# Designing a minibinder against a bacterial TIR domain protein

The target was a TIR domain-containing protein from Pseudomonadota, and the chain used may represent just one domain of it. The site centered on a helix whose face combines small alanines, acidic glutamates and a tyrosine, with neighboring strands and loops adding hydrophobic side chains and an arginine.

Target sequence: MAESLFRIQTRTQFHEALLAAIEEAAYGGWPELRLCDGDYADWPLGDRRFVAALERWVTSRRRLVLLASTFDDVARRHARWVAWRKPWSHVVECRVNEEASELPCLLHAPGNLHLELVDRTTYRGTVSRERSDLVRGREIFDAVLQRSMPAFPATTAGL

Starting minibinder, 90 residues: MNVKEFKKQAAEIMKNNSDPEVAAEKILEKLKELKKSFEEAGISKEKFRKAAAPLKTDLVMGILNVAQKNGLPPASALKTFREGFEKIMQ

Here is the predicted structure of the unmutated complex.
């Protein structure tokens, strides 16, 4: 019986699970990745390994969506990611949701994987392939997406 | 060896080894055996890659758990595993 759920209990586990999910997406040719977090300040977006995994994954037929409350920390802290996404503006969609008091912290790959922190301060969460978690994860993301607006344009002039 | 048997053996390796580096090395040896079994059955490299790709996340999480349970830093074991996994997937 294959394991379909794993616990995250540390910051290192969170970062390595995120990286592993992107690497799996690249091997599997997953068409879509969805990210959500208030600010991505503690995400490894600018890490060389993370950007390299995204580069192996990305094609013109992929979609990457980032939801946040603000992109200020992405712009300031994650320069490698910002530079990487510029040629991929038709693949990468950044959106802001200012209505929710607190955004969920998650990576969701429709039909493939759902990674989520339940407690951001202790880095407690899960990585799941269970169908119920995939359905719930899609619904959580869609609810936040519904009240979001386009943000953080890729163009230098539109910063 | 097939993917189901590999998963069982990997789970036993994770359970029976307190050093995450040793666990990673043994996992890589078993993954090489799985690849050889696919080759001997005439299964293409691309089919092996598709069968093995889901294993990477699960094995990374397993190595992280070994390190955490035993109070050891995971970085060396993860580097060993990721580098070896990439070579096997080529």
């Amino acid at each position: 019986m294959a394991e379909s759920l794993f616990r995250i209990q540390t910051r290192t586990q969170f970062h390595e699970a995120l990286l592993a999910a992107i690497e799996e997406a690249a091997y599997g040719g997953w068409p879509e990745l969805r990210l959500c977090d208030g600010d991505y300040a503690d995400w490894p977006l600018g890490d060389r390994r993370f950007v390299a995994a995204l580069e192996r994954w990305v094609t013109s037929r992929r979609r990457l969506v980032l939801l946040a409350s603000t992109f200020d920390d992405v712009a300031r802290r994650h320069a490698r990611w910002v530079a990487w996404r510029k040629p991929w503006s038709h693949v990468v969609e950044c959106r802001v949701n200012e209505e929710a008091s607190e955004l969920p912290c998650l990576l969701h790959a429709p039909g493939n994987l759902h990674l989520e922190l339940v407690d951001r301060t202790t880095y407690r969460g899960t990585v799941s392939r269970e169908r119920s978690d995939l359905v719930r994860g899609r619904e959580i993301f869609d609810a936040v997406l519904q009240r979001s607006m386009p943000a953080f344009p890729a163009t230098t002039a539109g910063l | 060896m097939n993917v189901k048997e590999f998963k069982k053996q990997a789970a036993e390796i994770m359970k029976n080894n307190s050093d995450p580096e040793v666990a990673a090395e043994k996992i890589l040896e078993k993954l090489k055996e799985l690849k050889k079994s696919f080759e001997e059955a005439g299964i293409s490299k691309e089919k092996f890659r598709k069968a093995a790709a889901p294993l990477k996340t699960d094995l990374v999480m397993g190595i992280l758990n070994v390190a955490q349970k035993n109070g050891l830093p995971p970085a060396s074991a993860l580097k060993t595993f990721r580098e070896g996994f990439e070579k096997i997937m080529q």

Every structure and binding effect described here was computed, and however believable they look, none was measured.

The binder met the site mainly through its third and fourth helices. Helix 3 lay along the target's Q13, A17, A20 and E24 and reached across to F6, V127 and R129. Helix 4 faced the target's E16, L19, E23 and Y27. A script chose the replacements, and each design was built on and compared with the current lead, the best sequence up to that point.

## The rim near the target's N-terminus

The first design combined Q to H at position 68 with L to M at position 78, and it was predicted to bind more tightly than the starting binder. On helix 3, Q68 had made a hydrogen bond to the target's Q13, whereas H68 packed against the target's Q9. On helix 4, methionine rested on the target's E16 just as leucine had. The flat histidine ring may suit this polar rim, but either replacement could have supplied the gain. Both were carried forward.

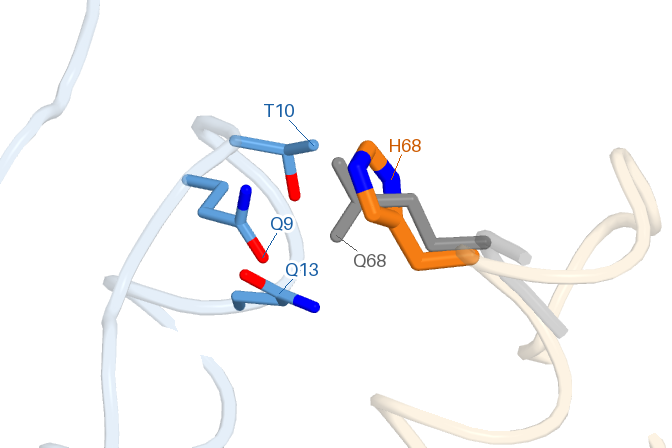
Q to H at position 68 beside target Q9, T10 and Q13, with the old side chain in gray, the new one in orange and target residues in blue. In every panel, a dashed line is a polar contact in that particular model; some don't hold up in repeat predictions, and the text doesn't count them.

With H to L at position 68, predicted binding became weaker. Leucine still touched the target's Q9, although the binder's K56 lost a contact with the target's Y27. Merely reaching Q9 was apparently not enough, and the shape or polarity of the ring may have mattered.

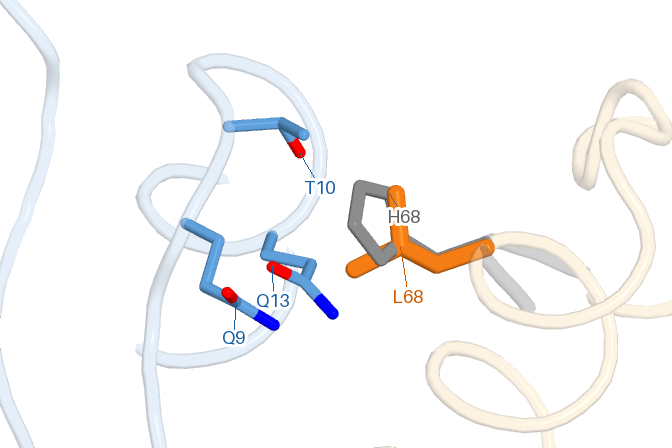
H to L at position 68, with target Q9, T10 and Q13.

On helix 1, K to I at position 7 was paired with A to L at position 11. This binder was predicted to bind more weakly. Both original residues had only grazed the target's M1. Afterward, I7 packed against the target's M1 and A2, while L11 found no lasting partner. Chain ends are often mobile, so covering one may be worth little, but the contacts did not explain the loss.

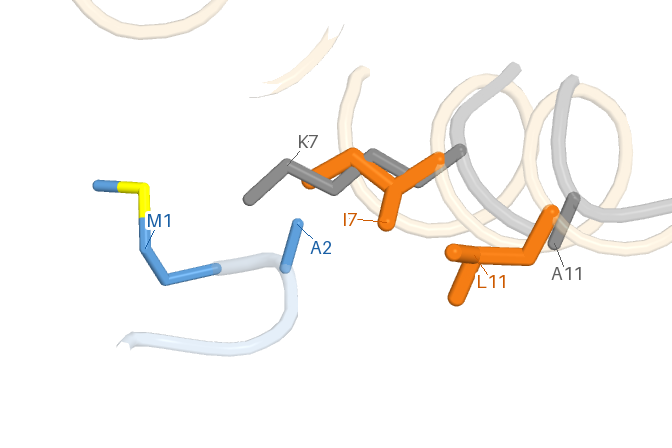
K to I at position 7 and A to L at position 11, with target M1 and A2.

## The central helix and its edges

Changing R to K at position 82 gave a design predicted to bind far more weakly. From helix 4, the arginine had formed salt bridges with the target's E16 and E23, donated a hydrogen bond to the E16 backbone, and packed on L19 and E23. Lysine kept only the E16 salt bridge, along with the unfavorable closeness to the target's R49. Elsewhere, binder K56 lost its contact with target Y27, and binder M78 with target E16. The charge was unchanged, which suggests that arginine's reach and broad guanidinium group were needed to span the glutamates.

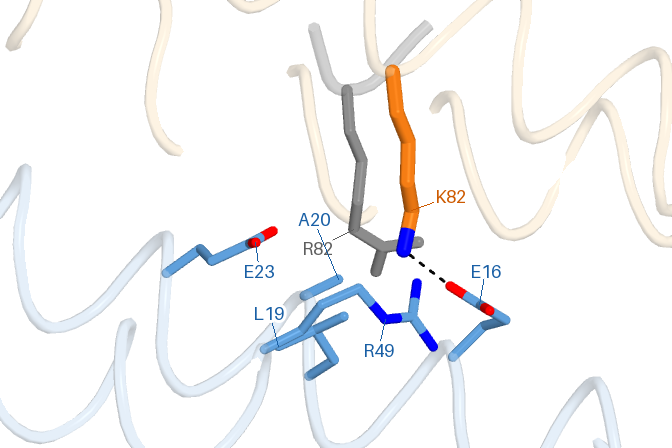
R to K at position 82, with target E16, L19, A20, E23 and R49.

Next came H to K at position 68 together with P to T at position 74, and the pair was predicted to bind much more weakly. K68 retained contact with the target's Q9 and added T10, while position 74 only brushed the target's T12 before and after. These contacts offered no clear cause. Losing the ring could have hurt, as could removing a proline that may help organize the start of helix 4.

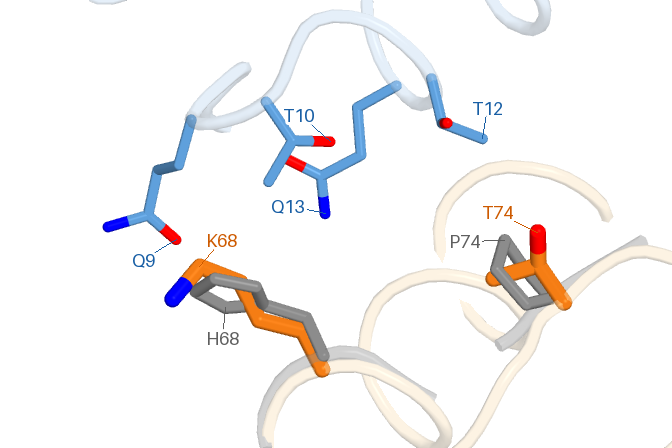
H to K at position 68 and P to T at position 74, with target Q9, T10, T12 and Q13.

T to R at position 57 also led to far weaker predicted binding. This helix 3 threonine had sat against the target's A20, hydrogen bonding to its backbone and to E24. Arginine still touched A20 and made a salt bridge with E24, but it gave up the backbone bond and brought positive charge near the target's R129. The binder's P54, K56 and V60 lost contacts with the target's R129, Y27 and A20, respectively. A long side chain probably disrupted the close fit that threonine allowed.

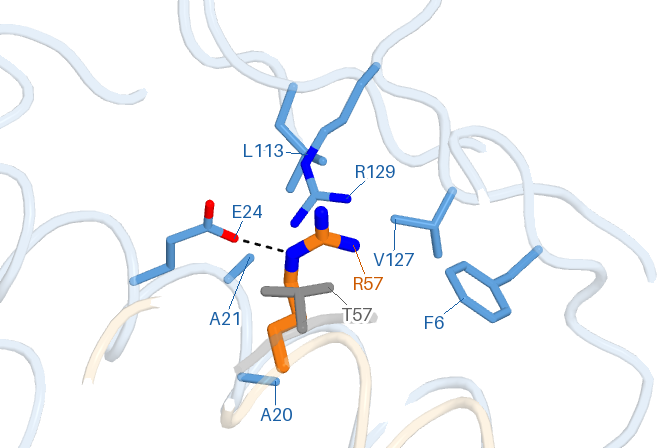
T to R at position 57, with target F6, A20, A21, E24, L113, V127 and R129.

A design with M to V at position 61 was predicted to bind much more weakly. The methionine had extended from helix 3 into a hydrophobic patch formed by the target's F6, A17 and V127. Valine reached only F6. The surrounding interface shifted too: binder V60 moved from target A20 to E16, binder N65 gained hydrogen bonds to target Q9 and Q13, and binder K56 and M78 lost packing. The new polar contacts seemingly could not make up for an underfilled patch.

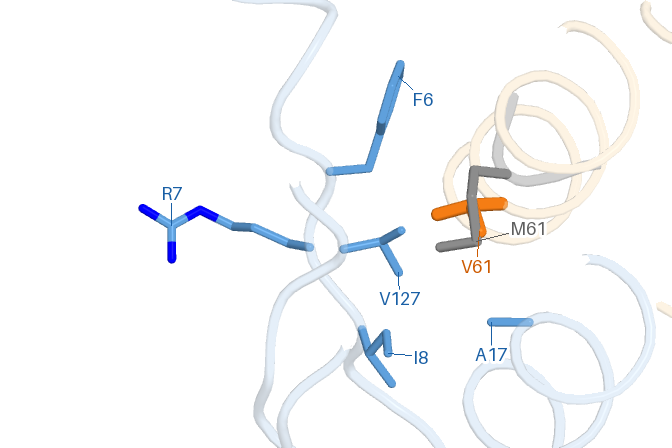
M to V at position 61, with target F6, R7, I8, A17 and V127.

When P to S at position 54 accompanied R to Q at position 82, the binder was predicted to bind more weakly. The backbone hydrogen bond from binder position 54 to the target's R129 disappeared, and the shorter, neutral Q82 hardly engaged the target's E16, L19 or E23. Binder K56 also left target Y27. Losing the salt bridges was a likely cost, although the replacements could not be separated, and the contacts did not explain why the drop was smaller than with lysine.

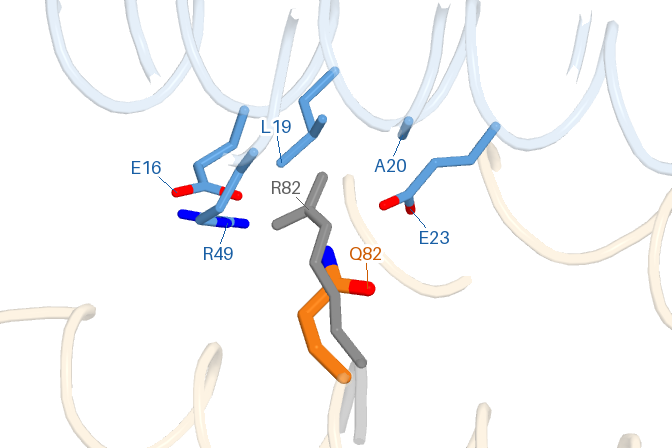
R to Q at position 82, with target E16, L19, A20, E23 and R49.

## The periphery

K to I at position 7 returned, this time with K to N at position 8, and predicted binding was weaker. I7 again covered the target's M1 and A2, while neither residue at position 8 held a stable contact. The change may have acted through the binder's own helix or its charge, since asparagine is a poor helix former and both lysines were gone. Isoleucine was never tested alone.

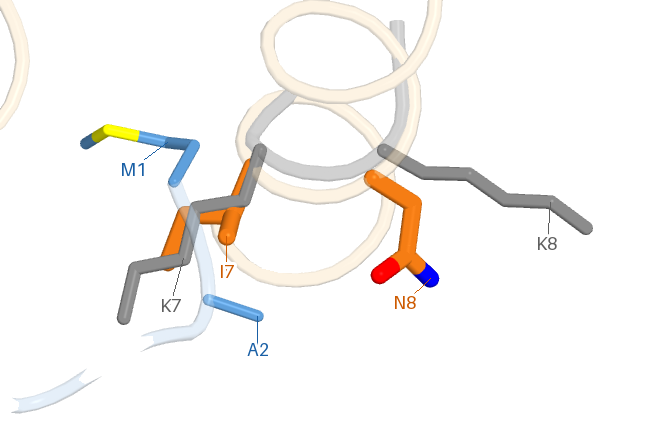
K to I at position 7 and K to N at position 8, with target M1 and A2.

The binder carrying M to N at position 78 was predicted to bind more weakly. Asparagine stayed against the target's E16 and added a hydrogen bond to it. However, binder M61 traded target V127 for I8, binder V60 and K56 lost target A20 and Y27, and binder H68 picked up target T10. A local bond may have come at the price of poorer seating along helix 3.

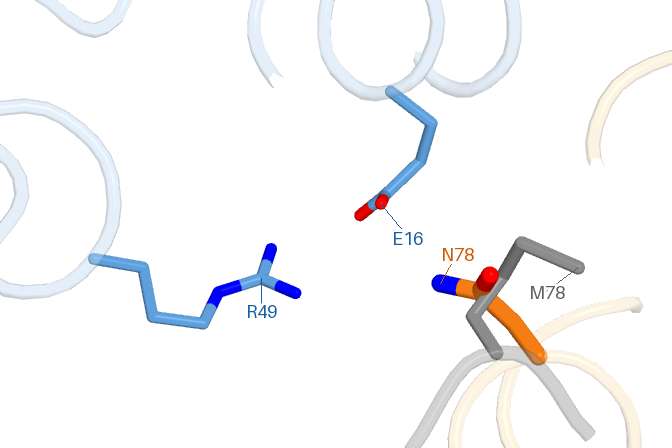
M to N at position 78, with target E16 and R49.

E to K at position 39 produced a design predicted to bind more tightly. Neither side chain at this helix 2 position made steady contact with the target, so direct interactions did not account for it. A more positive binder might better complement the acidic site, or the change might have affected the binder's own fold. This design became the current lead.

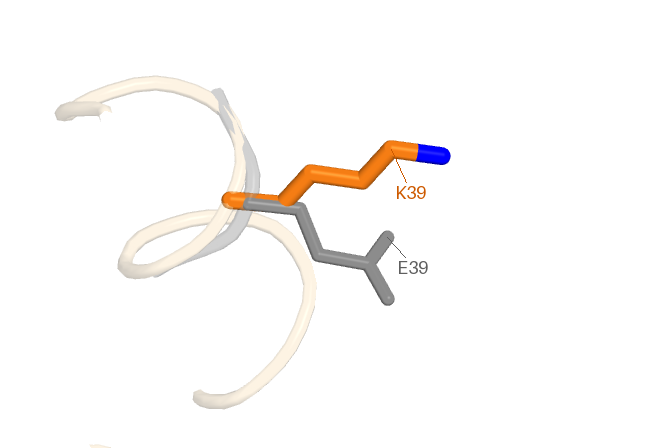
E to K at position 39, with no target residue near enough to be drawn.

## From the glutamine rim to the glutamates

After H to T at position 68, the binder was predicted to bind far more weakly. Threonine hydrogen bonded to the target's Q13, as the original glutamine had, but gave up the packing on Q9. Binder T57 also lost a backbone hydrogen bond with target E24, and binder R82 no longer packed on target E23. Along with the leucine result, this suggested that histidine's combination of size, flatness and polarity fitted the rim.

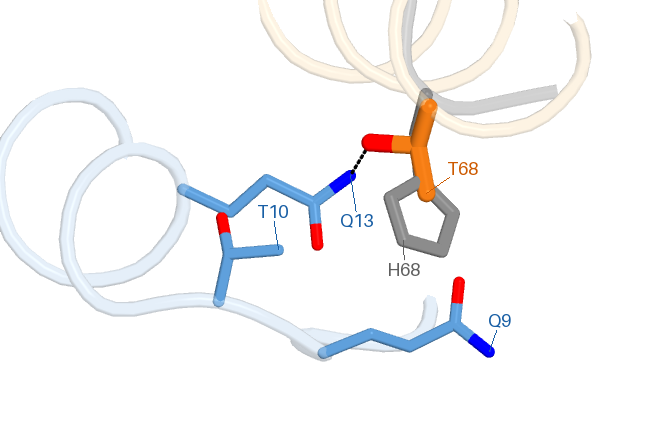
H to T at position 68, with target Q9, T10 and Q13.

Reversing a charge, with R to E at position 82, made predicted binding much weaker. All of the arginine's favorable contacts vanished, and the new carboxylate sat close to the target's E16 and E23, where repulsion would be expected. The backbone bond between binder T57 and target E24 was lost as well. Escaping the like charge of the target's R49 evidently offered little compensation.

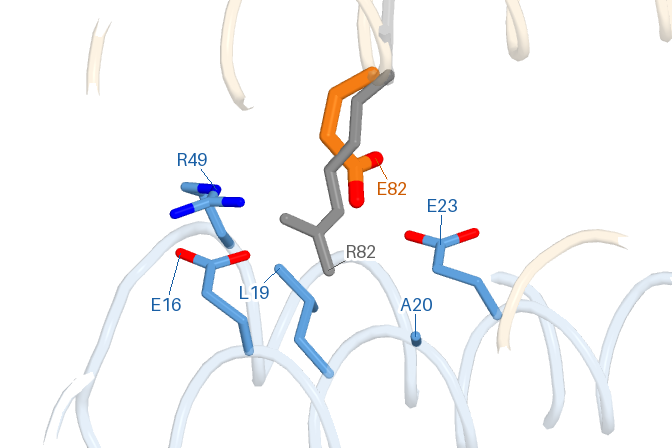
R to E at position 82, with target E16, L19, A20, E23 and R49.

## The face from target E16 to Y27

The design with K to F at position 56 was predicted to bind more tightly. The lysine on helix 3 had packed on the target's E23 and formed a salt bridge with it. Phenylalanine instead lay across the target's A20, E23, E24 and Y27, while binder M78 slipped away from target E16. Glutamates have nonpolar stems, and covering these together with an alanine and a tyrosine ring was probably worth more than the ion pair, especially as binder R82 still paired with E23. F56 was kept in the current lead.

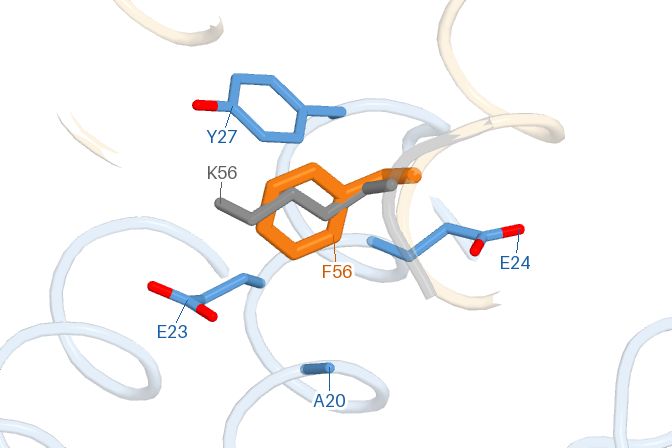
K to F at position 56, with target A20, E23, E24 and Y27.

Combining V to P at position 60 with M to R at position 78 yielded a binder predicted to bind more weakly. R78 gained packing and a salt bridge with the target's E16, and P60 touched E16 where valine had touched A20. The binder's M14, R49 and M61 found new contacts with the target's M1, Y27 and E16, respectively. Meanwhile, binder F56 lost target A20, binder M61 lost target V127, and binder T57 lost its backbone bond with target E24. Proline inside helix 3 could have distorted it, though the arginine's share was unknown.

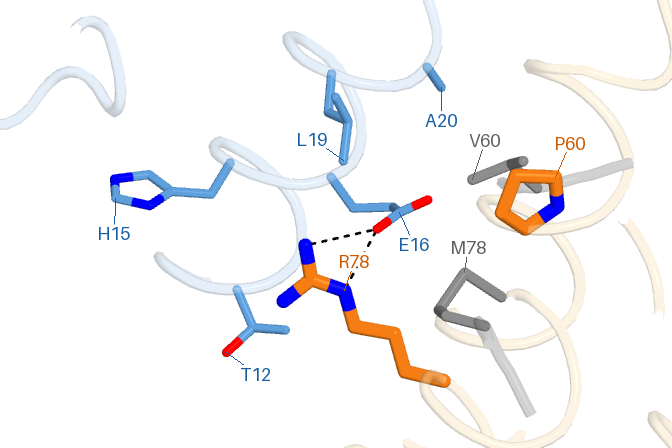
V to P at position 60 and M to R at position 78, with target T12, H15, E16, L19 and A20.

A to N at position 53 left predicted binding essentially unchanged. Asparagine preserved alanine's packing on the target's Y27 and added a hydrogen bond to its backbone. Such a bond may only repay the cost of displacing water. The current lead kept its alanine.

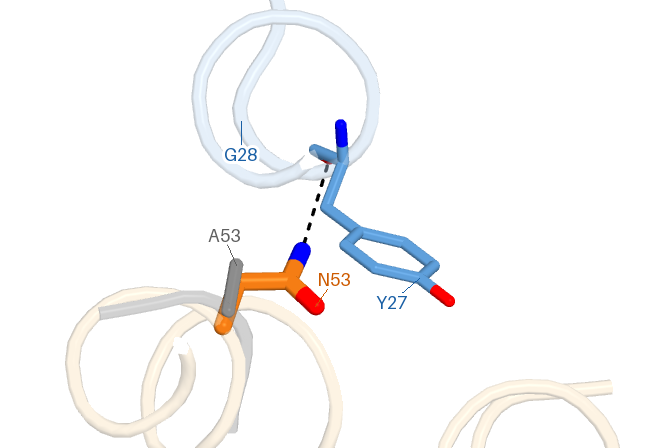
A to N at position 53, with target Y27 and G28.

With V to A at position 60 and F to V at position 85, the binder was predicted to bind about as tightly as the current lead. A60 scarcely reached the target's A20, while V85 still packed on the target's Y27. Binder T57 and L64 lost packing on target A20 and Q13, respectively. Both positions appeared to tolerate smaller side chains, at least in combination, but neither replacement was adopted.

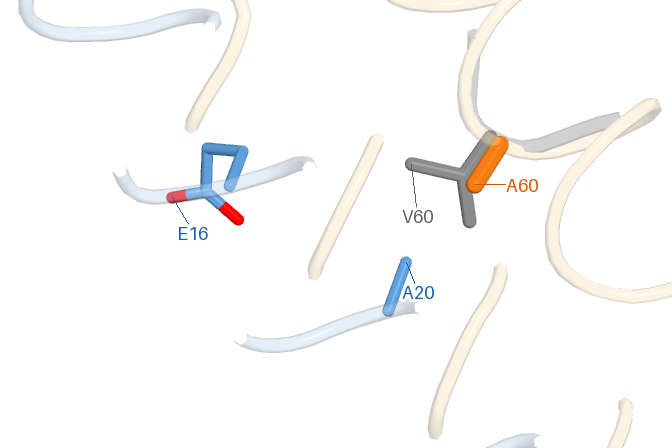
V to A at position 60, with target E16 and A20.

## The whole interface

The best design overall carried Q to H at position 68, L to M at position 78, E to K at position 39 and K to F at position 56. It was predicted to bind far more tightly than the starting binder, and its interface was modelled with confidence.

Final sequence: MNVKEFKKQAAEIMKNNSDPEVAAEKILEKLKELKKSFKEAGISKEKFRKAAAPLFTDLVMGILNVAHKNGLPPASAMKTFREGFEKIMQ

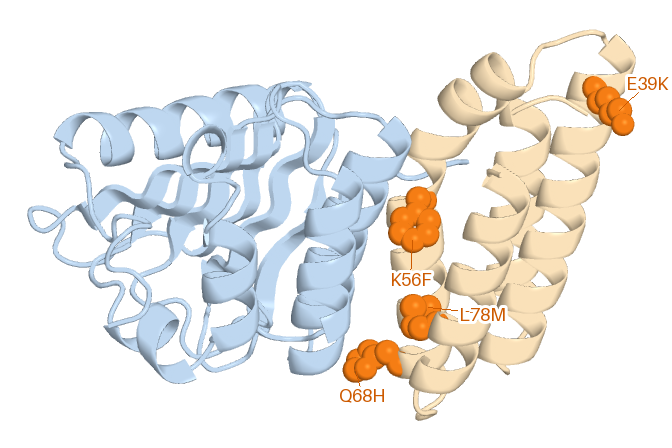
The final complex, with the target in pale blue, the binder in pale orange and the side chains that differ from the start as orange spheres.

The predictions favored a binder that lies close along the target's helix. They called for arginine at position 82 to span the target's E16 and E23, a long hydrophobic methionine at 61 to cover F6, A17 and V127, and a small hydrogen-bonding threonine at 57 against A20 and E24. They also favored an aromatic ring at 56 over the target's A20, E23, E24 and Y27, histidine at 68 beside Q9, and, for less clear reasons, lysine at 39. The binder's D58 salt bridge with target R129 and its L64 and M89 packing supported the modelled interface but were never varied, while positions 53, 60 and 85 showed some tolerance.

The predictions argued against lysine or glutamate at binder position 82, a bulky charged residue at 57 and a short branched one at 61. Added hydrogen bonds, salt bridges or contacts with the target's N-terminus did not by themselves signal improvement, particularly when the central packing loosened.